Side-chain swaps in a minibinder against PhnB

The target was the PhnB protein from Pseudomonadota.

Target sequence: MATQVQSYLFFDGRSEEAAEFYKSALGAKVETLMRFRDAPETGPGCGPGAGNEDKVMHMEIRIGDTVVMGSDGECKGQATFQGFGLSLTVPDVAACDKALNALANGGKVVMPAAKTFFSERFGMVADKFGVTWMVLVAPK

Starting minibinder sequence: SFRDLLRGIAADIRREGPKLNEDEAADRIQKHMQSIIRAARENRGDADVQALFRAVIADYLAFGVQLYPREKLAGIAEIIEKNLQ

Folding the sequences together gives this model.
């Protein structure tokens, strides 16, 4: 069994919204999504408070070849995504611009798309959840 | 029944899984996982269903998440078959 690291994002109540956003923006596929009400027994995270039963206890979102995990954690609506970013490698300039434009919807452009010394097209966006994305064309 | 649903899912994966490309396999993972979760929710009051669901989900969460979809789909069938024994 290999040692692996996986990203796990805590959306603090906005996981389902994030999943739908990434489906629309990036063509993501939600391979599984389990709500607190669906779990065979209550796991850690959102307490038994009213209105949290529909929040996401665990989800797996496939973007291209890889999976990003997420959940609503404590359901405080105060997700903080500082000090890291997700790097998305795409096949061409059109795909890069499309992803950056879609991710910027409700968010902000951090670095406008441009050619760099390492990529024909690179840009950075903070999406509406505060997740930072770097999007770049794969080297040829 | 819930057991019949699981049996059907494993059979579908064994029959159709080898024919799927990676994108189709990812779609099939979503379909099957959501079907399992929905059926367990619809049978929340059935202790035997909940115990089986717990075992399947525990095994699912324990195996690698970064598997390519075709391998992950096959793993779901193995998990189901193990827990139906």
């Amino acid at each position: 069994m290999a040692t692996q690291v996986q990203s796990y994002l805590f959306f603090d109540g906005r996981s389902e919204e994030a999943a739908e956003f990434y489906k629309s923006a990036l063509g993501a596929k939600v391979e599984t999504l389990m709500r607190f009400r669906d779990a065979p027994e209550t796991g850690p995270g959102c307490g038994p408070g009213a209105g949290n039963e529909d929040k996401v206890m665990h989800m797996e979102i496939r973007i291209g070849d890889t999976v990003v995990m997420g959940s609503d954690g404590e359901c405080k609506g105060q997700a903080t995504f500082q000090g890291f970013g997700l790097s998305l490698t795409v096949p061409d300039v059109a795909a890069c611009d499309k992803a950056l434009n879609a991710l910027a919807n409700g968010g902000k452009v951090v670095m406008p798309a441009a050619k760099t010394f390492f990529s024909e097209r690179f840009g950075m966006v903070a999406d509406k959840f505060g997740v930072t994305w770097m999007v770049l064309v794969a080297p040829k | 029944s819930f057991r019949d649903l699981l049996r059907g899912i494993a059979a579908d994966i064994r029959r159709e899984g080898p024919k799927l490309n990676e994108d189709e396999a990812a779609d099939r993972i979503q379909k099957h996982m959501q079907s399992i979760i929905r059926a367990a929710r619809e049978n929340r009051g059935d202790a035997d269903v909940q115990a089986l669901f717990r075992a399947v989900i525990a095994d699912y969460l324990a195996f690698g998440v970064q598997l390519y979809p075709r391998e992950k789909l096959a793993g779901i069938a193995e998990i189901i078959e193990k827990n139906l024994q």

All structures and binding effects described here were computed, and none was measured.

1. Q34G + L67G, placed in the starting design as the first baseline, left predicted binding about where it was, and the pair was not kept. Binder Gln34, in helix 2, had only grazed target Leu33, while the backbone of binder Leu67, in a loop, had hydrogen-bonded to target Arg62. With the glycines, only a faint contact with Arg62 remained, which suggested that neither original side chain was essential.

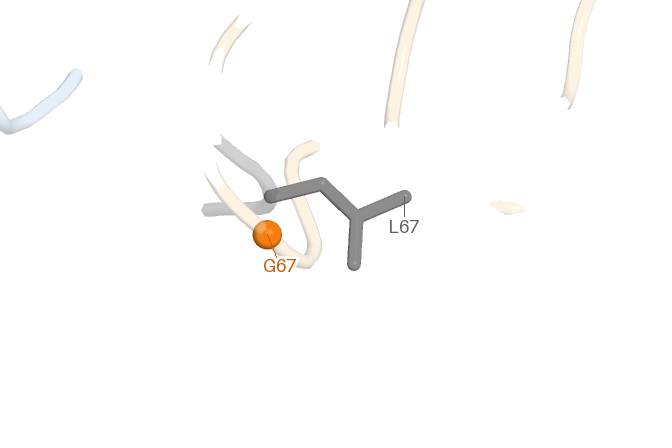
The L67G swap, with the old side chain in gray and the new residue in orange; target residues, blue in other close-ups, are too distant to appear. Each close-up shows one of several predicted models, with close polar atoms joined by dashes; only those that persist from model to model count as bonds in the text.

2. Binding after Q30M was predicted to be stronger, and this variant became the baseline. In helix 2, binder Gln30 had rested against target Val30 and hydrogen-bonded to its backbone. Methionine gave up that bond but lay against both Val30 and Glu31 of the target. A flexible nonpolar side chain may cover this stretch of strand better than an amide, which is costly to withdraw from water.

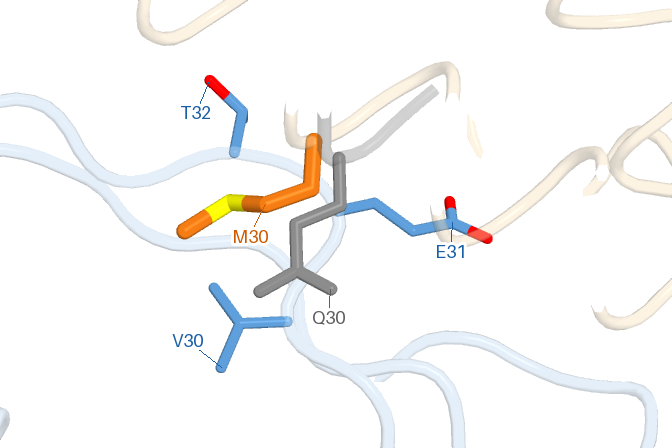
The Q30M swap beside target Val30, Glu31 and Thr32.

3. Under M33S + Q66E, the modelled interface became much weaker, and both swaps were discarded. Binder Met33 had leaned on target Thr32, a contact the short serine did not maintain. In the binder's loop, Glu66 kept the glutamine's hydrogen bond to the backbone of target Val67 but lost its packing against Thr66 and Val67. Reduced packing or the new charge near target Asp65 could have been responsible.

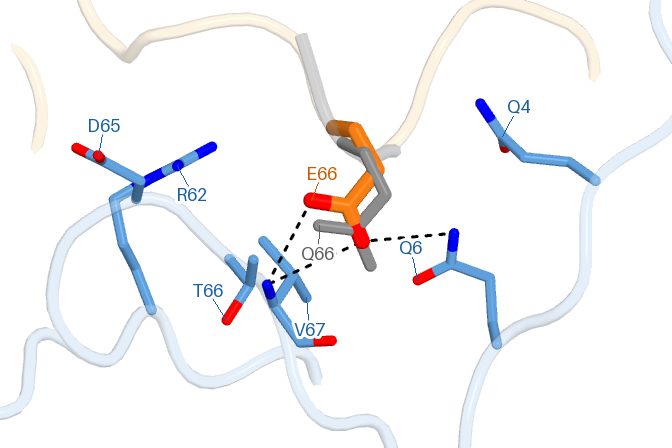
The Q66E swap among target Gln6, Asp65, Thr66 and Val67.

4. The Y60H variant was predicted to bind the target worse, so the baseline stood. Binder Tyr60, in helix 3, had spanned target Thr32 and Glu60 and hydrogen-bonded to the latter. The smaller histidine bonded to Thr32 instead, and binder Met33 lost its contact with that threonine. Leaving the target's glutamate without this partner plausibly contributed to the decline.

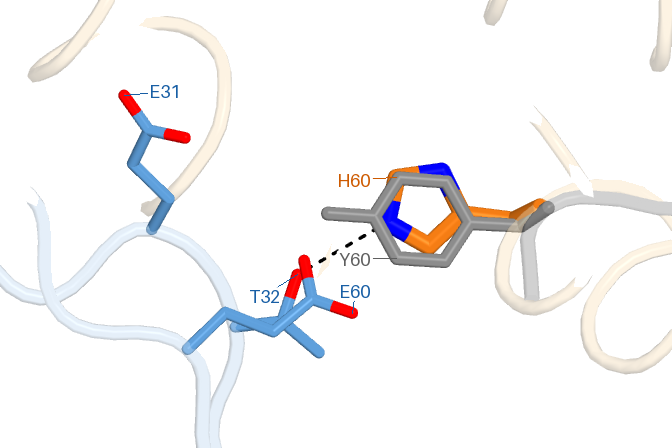
The Y60H swap beside target Glu31, Thr32 and Glu60.

5. R41A + Y60L, introduced into the baseline, shifted predicted binding very unfavorably and was dropped. Binder Arg41, in helix 2, had lain against target Arg37 despite their like charges, and binder Tyr60 had engaged target Thr32 and Glu60. Alanine lacks the reach of arginine, and leucine has no hydrogen-bonding group on its side chain. The variant could not be placed reliably on the target, however, so its contacts remained unknown.

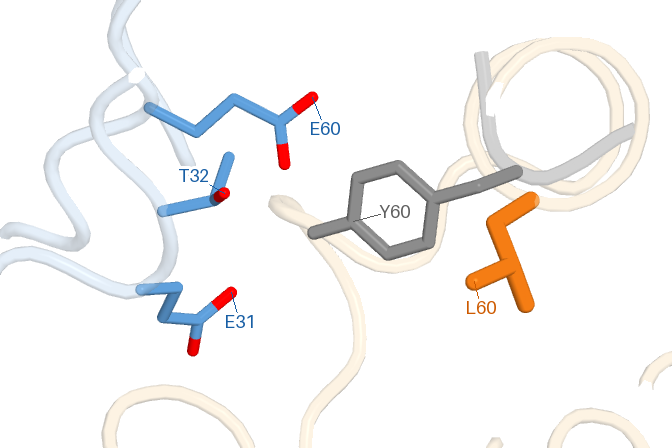
The Y60L swap, laid onto the earlier design's pose, with target Glu31, Thr32 and Glu60.

6. Computed binding after M30Q + Y60L was weaker, and neither swap was retained. The restored binder Gln30 touched target Val30 but not Glu31, while binder Leu60 found no lasting partner. Reversing the gain of round 2 probably accounted for some of the loss, so the cost of leucine itself could not be separated.

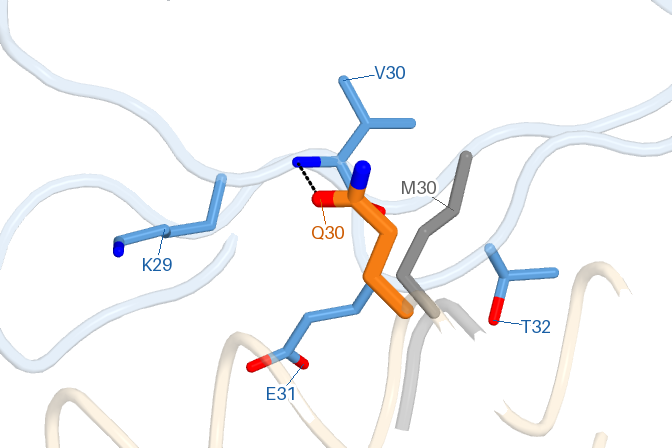
The M30Q swap beside target Lys29, Val30, Glu31 and Thr32.

7. Under A26S + F63K, the predicted interface grew stronger, and both swaps entered the baseline. Binder Ala26, in helix 2, had scarcely reached target Lys29 and Glu31, whereas serine supplied a hydroxyl and hydrogen-bonded to Glu31. Binder position 63, in helix 3, made no stable target contact as phenylalanine or lysine. The backbone of binder Val65 also gained a bond to target Gln6. Serine offered the more direct explanation, although neither swap was tested alone.

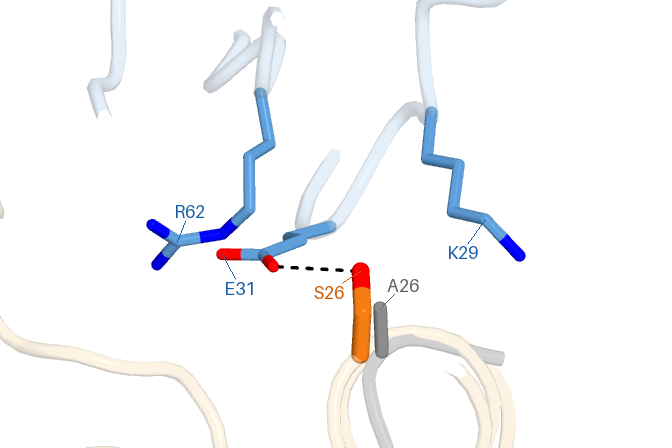
The A26S swap beside target Lys29, Glu31 and Arg62.

8. The F53Y variant was expected to bind about as well as the baseline and was not adopted. In helix 3, binder Tyr53 preserved the ring's contact with target Pro40 and added a hydrogen bond to the backbone of target Asp38, which also formed a salt bridge with binder Arg41. Binder Tyr60 meanwhile let go of target Glu60, so gains and losses may have cancelled.

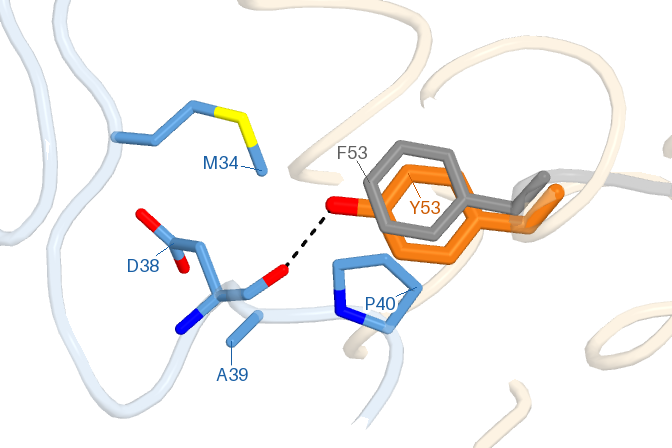
The F53Y swap among target Met34, Asp38, Ala39 and Pro40.

9. I37V + Q66Y, when placed in the baseline, caused a large unfavorable shift in modelled binding and was set aside. Binder Ile37, in helix 2, had covered target Met34 and Asp38, but the shorter valine reached only Asp38. Binder Tyr66 settled against target Gln4, abandoning the glutamine's packing and hydrogen bond at target Val67. Two separate patches were thus disturbed, and either might have dominated.

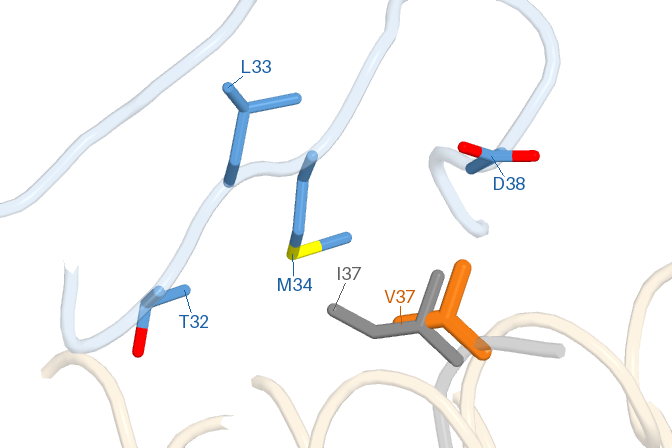
The I37V swap beside target Thr32, Leu33, Met34 and Asp38.

10. Binding after I57R was computed to be about the same, and the baseline kept isoleucine. At this helix 3 position, arginine lay against target Met34 as isoleucine had, presumably using the nonpolar stem of its side chain. Contacts from binder Tyr60 to target Thr32 and from binder Leu61 to target His58 lapsed without evident net cost.

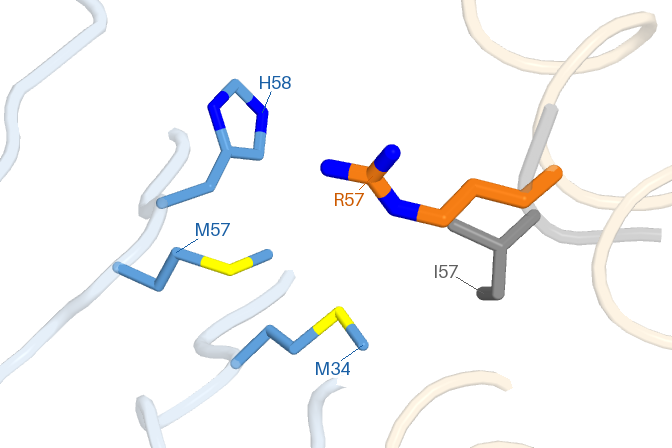
The I57R swap beside target Met34, Met57 and His58.

11. Under D23S, the predicted interface became neither appreciably stronger nor weaker, and the swap was not carried forward. Binder Asp23, in helix 2, had rested against target Lys29, and serine hydrogen-bonded to the same lysine. A negative charge therefore seemed dispensable here, perhaps because another small polar group could serve.

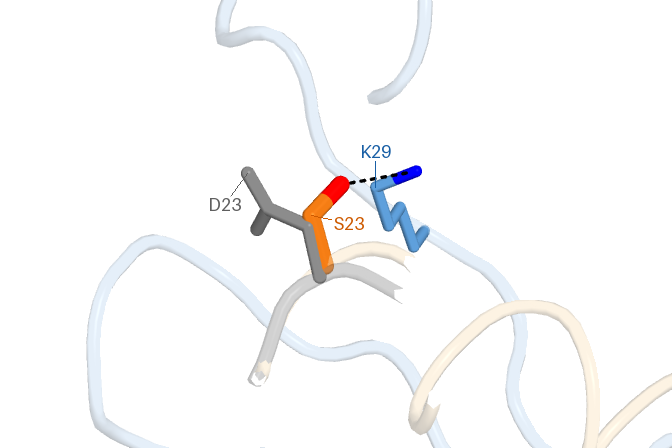
The D23S swap beside target Lys29.

12. The I37Y + P69D variant was predicted to bind far worse and was rejected. Binder Tyr37 stayed against target Met34 and Asp38 and added a hydrogen bond to Thr32. In helix 4, binder Asp69 added a salt bridge to target Arg62, which proline had simply leaned on, but sat close to the like charge of target Glu31. That repulsion, together with the withdrawal of binder Val65 from target Gln6 and Val67, may have outweighed the new bonds.

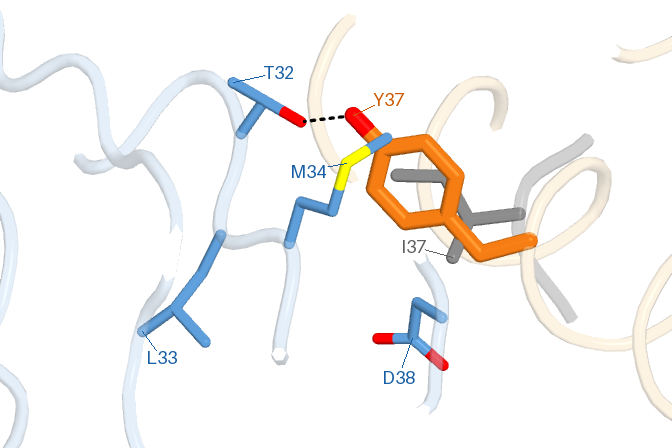
The I37Y swap beside target Thr32, Leu33, Met34 and Asp38.

13. Y60M + V65G, applied to the baseline, shifted computed binding unfavorably and was not kept. Binder Met60 sustained none of the tyrosine's contacts with target Thr32 and Glu60. The binder's loop residue Val65 had nestled among target Gln6, Glu60, Val67 and Met69, whereas glycine merely brushed Gln6. Vacating this partly hydrophobic patch was a likely cost, though it could not be disentangled from the loss of tyrosine.

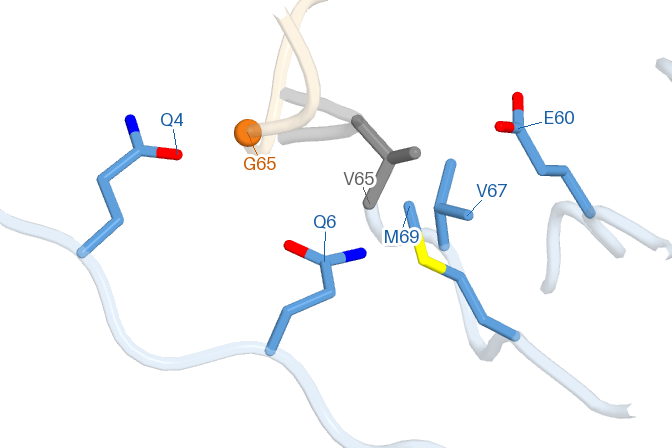
The V65G swap among target Gln6, Glu60, Val67 and Met69.

14. Predicted binding after P69D alone was far weaker, so proline stayed. Binder Asp69 only skimmed target Arg62 and Asp65, and Arg62 engaged binder Asp23 and Ser26 instead. Binder Val65 lost its packing against target Gln6, Glu60 and Val67. Since Val65 also lost contacts in round 12, the rigid proline probably helped to position the preceding loop. This swap could have sufficed for that earlier decline, leaving the effect of I37Y unresolved.

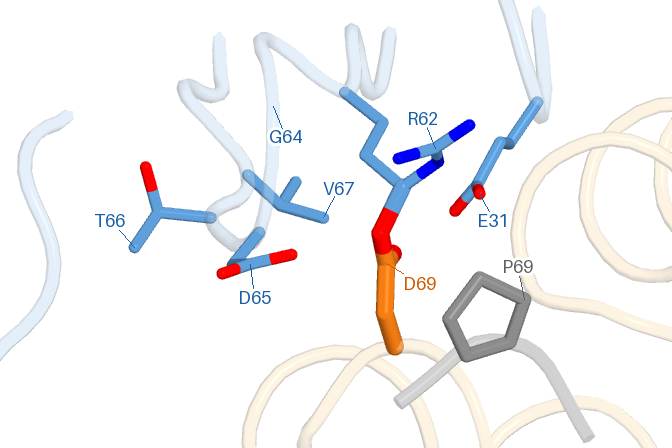
The P69D swap near target Glu31, Arg62, Asp65 and Val67.

15. Under Y60H, the modelled interface became stronger, and histidine joined the baseline. Binder His60 lay against target Glu60 and hydrogen-bonded to it, although it lacked the tyrosine's contact with Thr32. In round 4 the same swap had been unfavorable, with histidine bonded to Thr32. The two backgrounds differed only by A26S + F63K, which apparently allowed the smaller ring to engage the glutamate. Why it then surpassed tyrosine was not evident from the contacts.

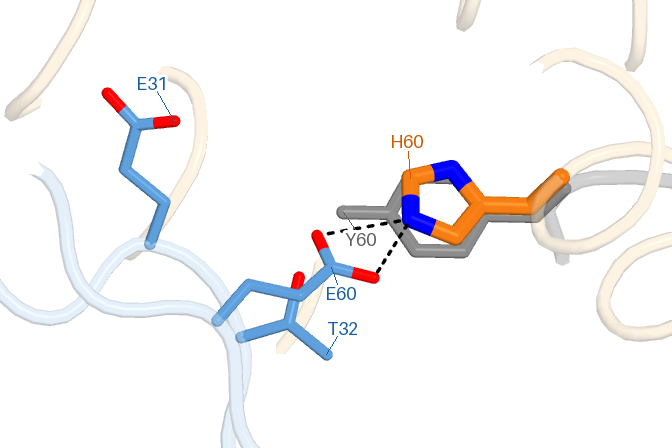
The Y60H swap with target Glu31, Thr32 and Glu60.

16. The I57R + G64L variant was predicted to bind the target better and became the baseline. Binder Ile57 by then made only marginal contact with target Met34, and arginine restored that packing. Also in helix 3, binder Gly64 had grazed target Gln4 and Gln6, while leucine held no persistent contact; nearby, binder Gln66 gained a hydrogen bond to Gln6. Leucine may have steadied the helix, but I57R had been tested alone only in an earlier background, so neither swap could be credited.

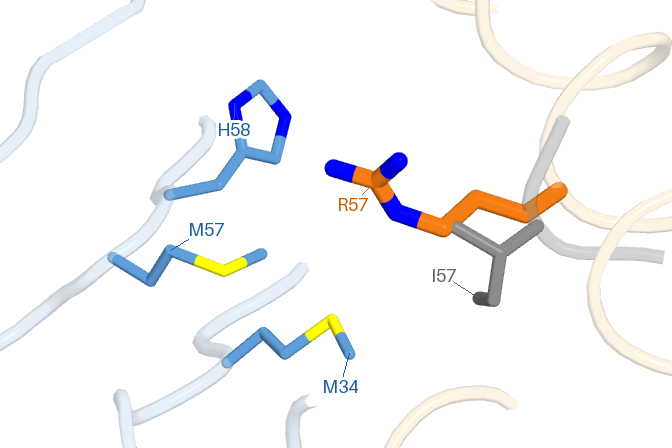
The I57R swap with target Met34, Met57 and His58.

17. I37Q + H60E, placed in the baseline, moved predicted binding sharply for the worse and was discarded. Binder Gln37 remained against target Met34 and Asp38 and bonded to the backbone of Leu33, while binder Gln34 lost its own bond there. Glutamate at binder position 60 replaced the histidine's hydrogen bond with a negative charge close to target Glu60. Repulsion between the carboxylates was a plausible cause, though a cost from the polar Gln37 could not be excluded.

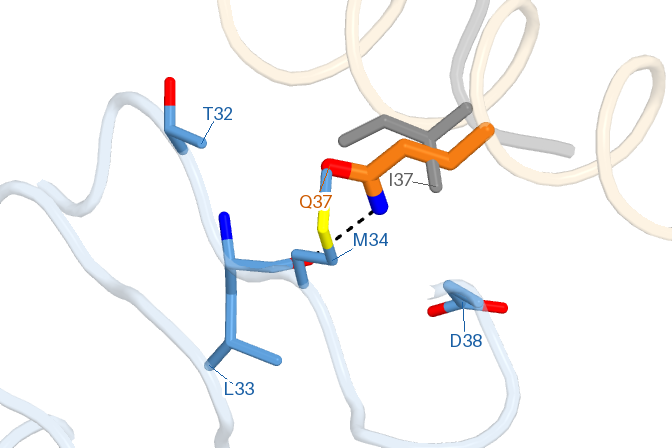
The I37Q swap beside target Thr32, Leu33, Met34 and Asp38.

18. Binding after R41Q + L61G was expected to be weaker, and the baseline was unchanged. Binder Gln41 kept the arginine's contact with target Asp38 but shed both the like-charge pairing and the packing with Arg37. In helix 3, binder Leu61 had rested on target His58, which glycine could not reach. Any electrostatic relief seemed to be outweighed by lost packing or by a helix made more flexible.

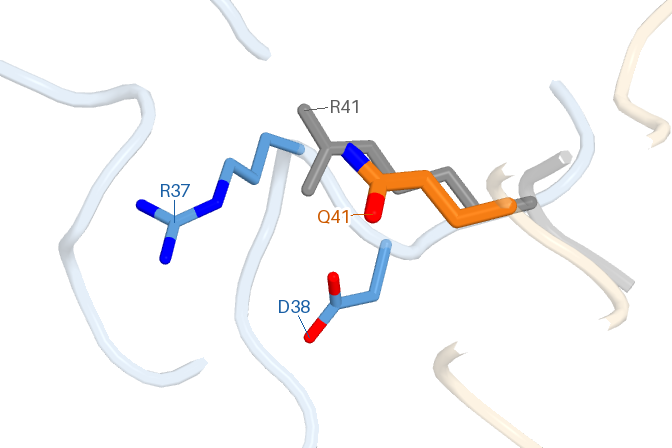
The R41Q swap beside target Arg37 and Asp38.

19. Under R54Q + V65R, the computed interface became much weaker, and the pair was dropped. Binder Arg54, in helix 3, had formed a salt bridge with target Glu41, whereas the neutral glutamine only brushed Pro40. Binder Arg65 still touched target Glu60 and Met69 but left Val67, and it hydrogen-bonded to target Gln6 as binder Gln66 lost that bond. Both the missing charge pair and a long, charged side chain at the valine's site may have contributed.

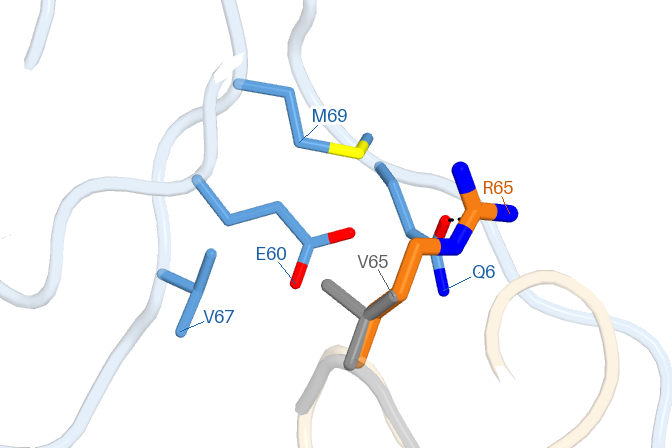
The V65R swap among target Gln6, Glu60, Val67 and Met69.

The best design was the baseline established in round 16. It carried A26S + Q30M + I57R + Y60H + F63K + G64L and was predicted, with a confidently modelled interface, to bind far better than the starting design.

Final sequence: SFRDLLRGIAADIRREGPKLNEDEASDRIMKHMQSIIRAARENRGDADVQALFRAVRADHLAKLVQLYPREKLAGIAEIIEKNLQ

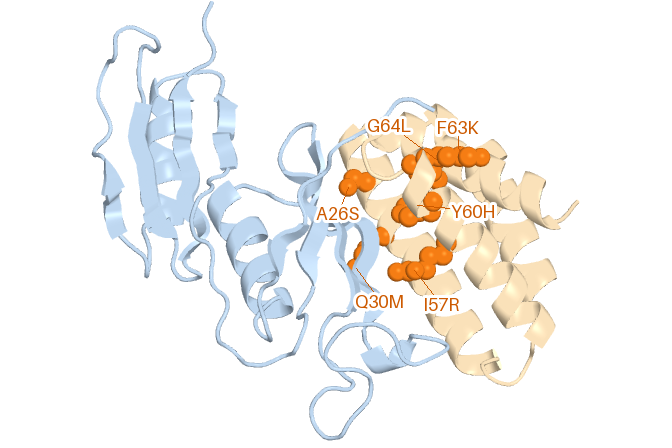
The final complex, with the target in pale blue, the binder in pale orange and the side chains that differ from the start as orange spheres.

Taken together, the predictions favored a binder that combined nonpolar cover of the target's strands with partners for its acidic residues. In helix 2, this meant methionine at position 30 against target Val30 and Glu31, and isoleucine at 37 over Met34 and Asp38. A small hydroxyl at 26 suited target Glu31, although its benefit was seen only together with F63K. In helix 3, position 60 fared best as a ring able to hydrogen-bond to target Glu60, with the choice of histidine or tyrosine depending on the background. The best design also placed Phe53 and Arg57 against target Met34, Arg54 opposite target Glu41 and Leu61 on target His58. Beyond that helix, it kept the compact Val65 on target Val67 and Met69, Gln66 bonded to the Val67 backbone, Pro69 against target Arg62, and Lys72 paired with target Glu31 and Glu60.

The predictions argued most directly against replacing binder Pro69 with aspartate. Paired swaps also disfavored, with less certain attribution, an acidic or aliphatic residue at binder position 60, glycine or arginine at 65, glutamate or tyrosine at 66, and shortened side chains at 33, 37, 41, 54 and 61. Binder positions 23, 34 and 67 tolerated the smaller residues tried. Added hydrogen bonds and salt bridges were no guarantee of better predicted binding, particularly when the loop around binder Val65 lost its packing.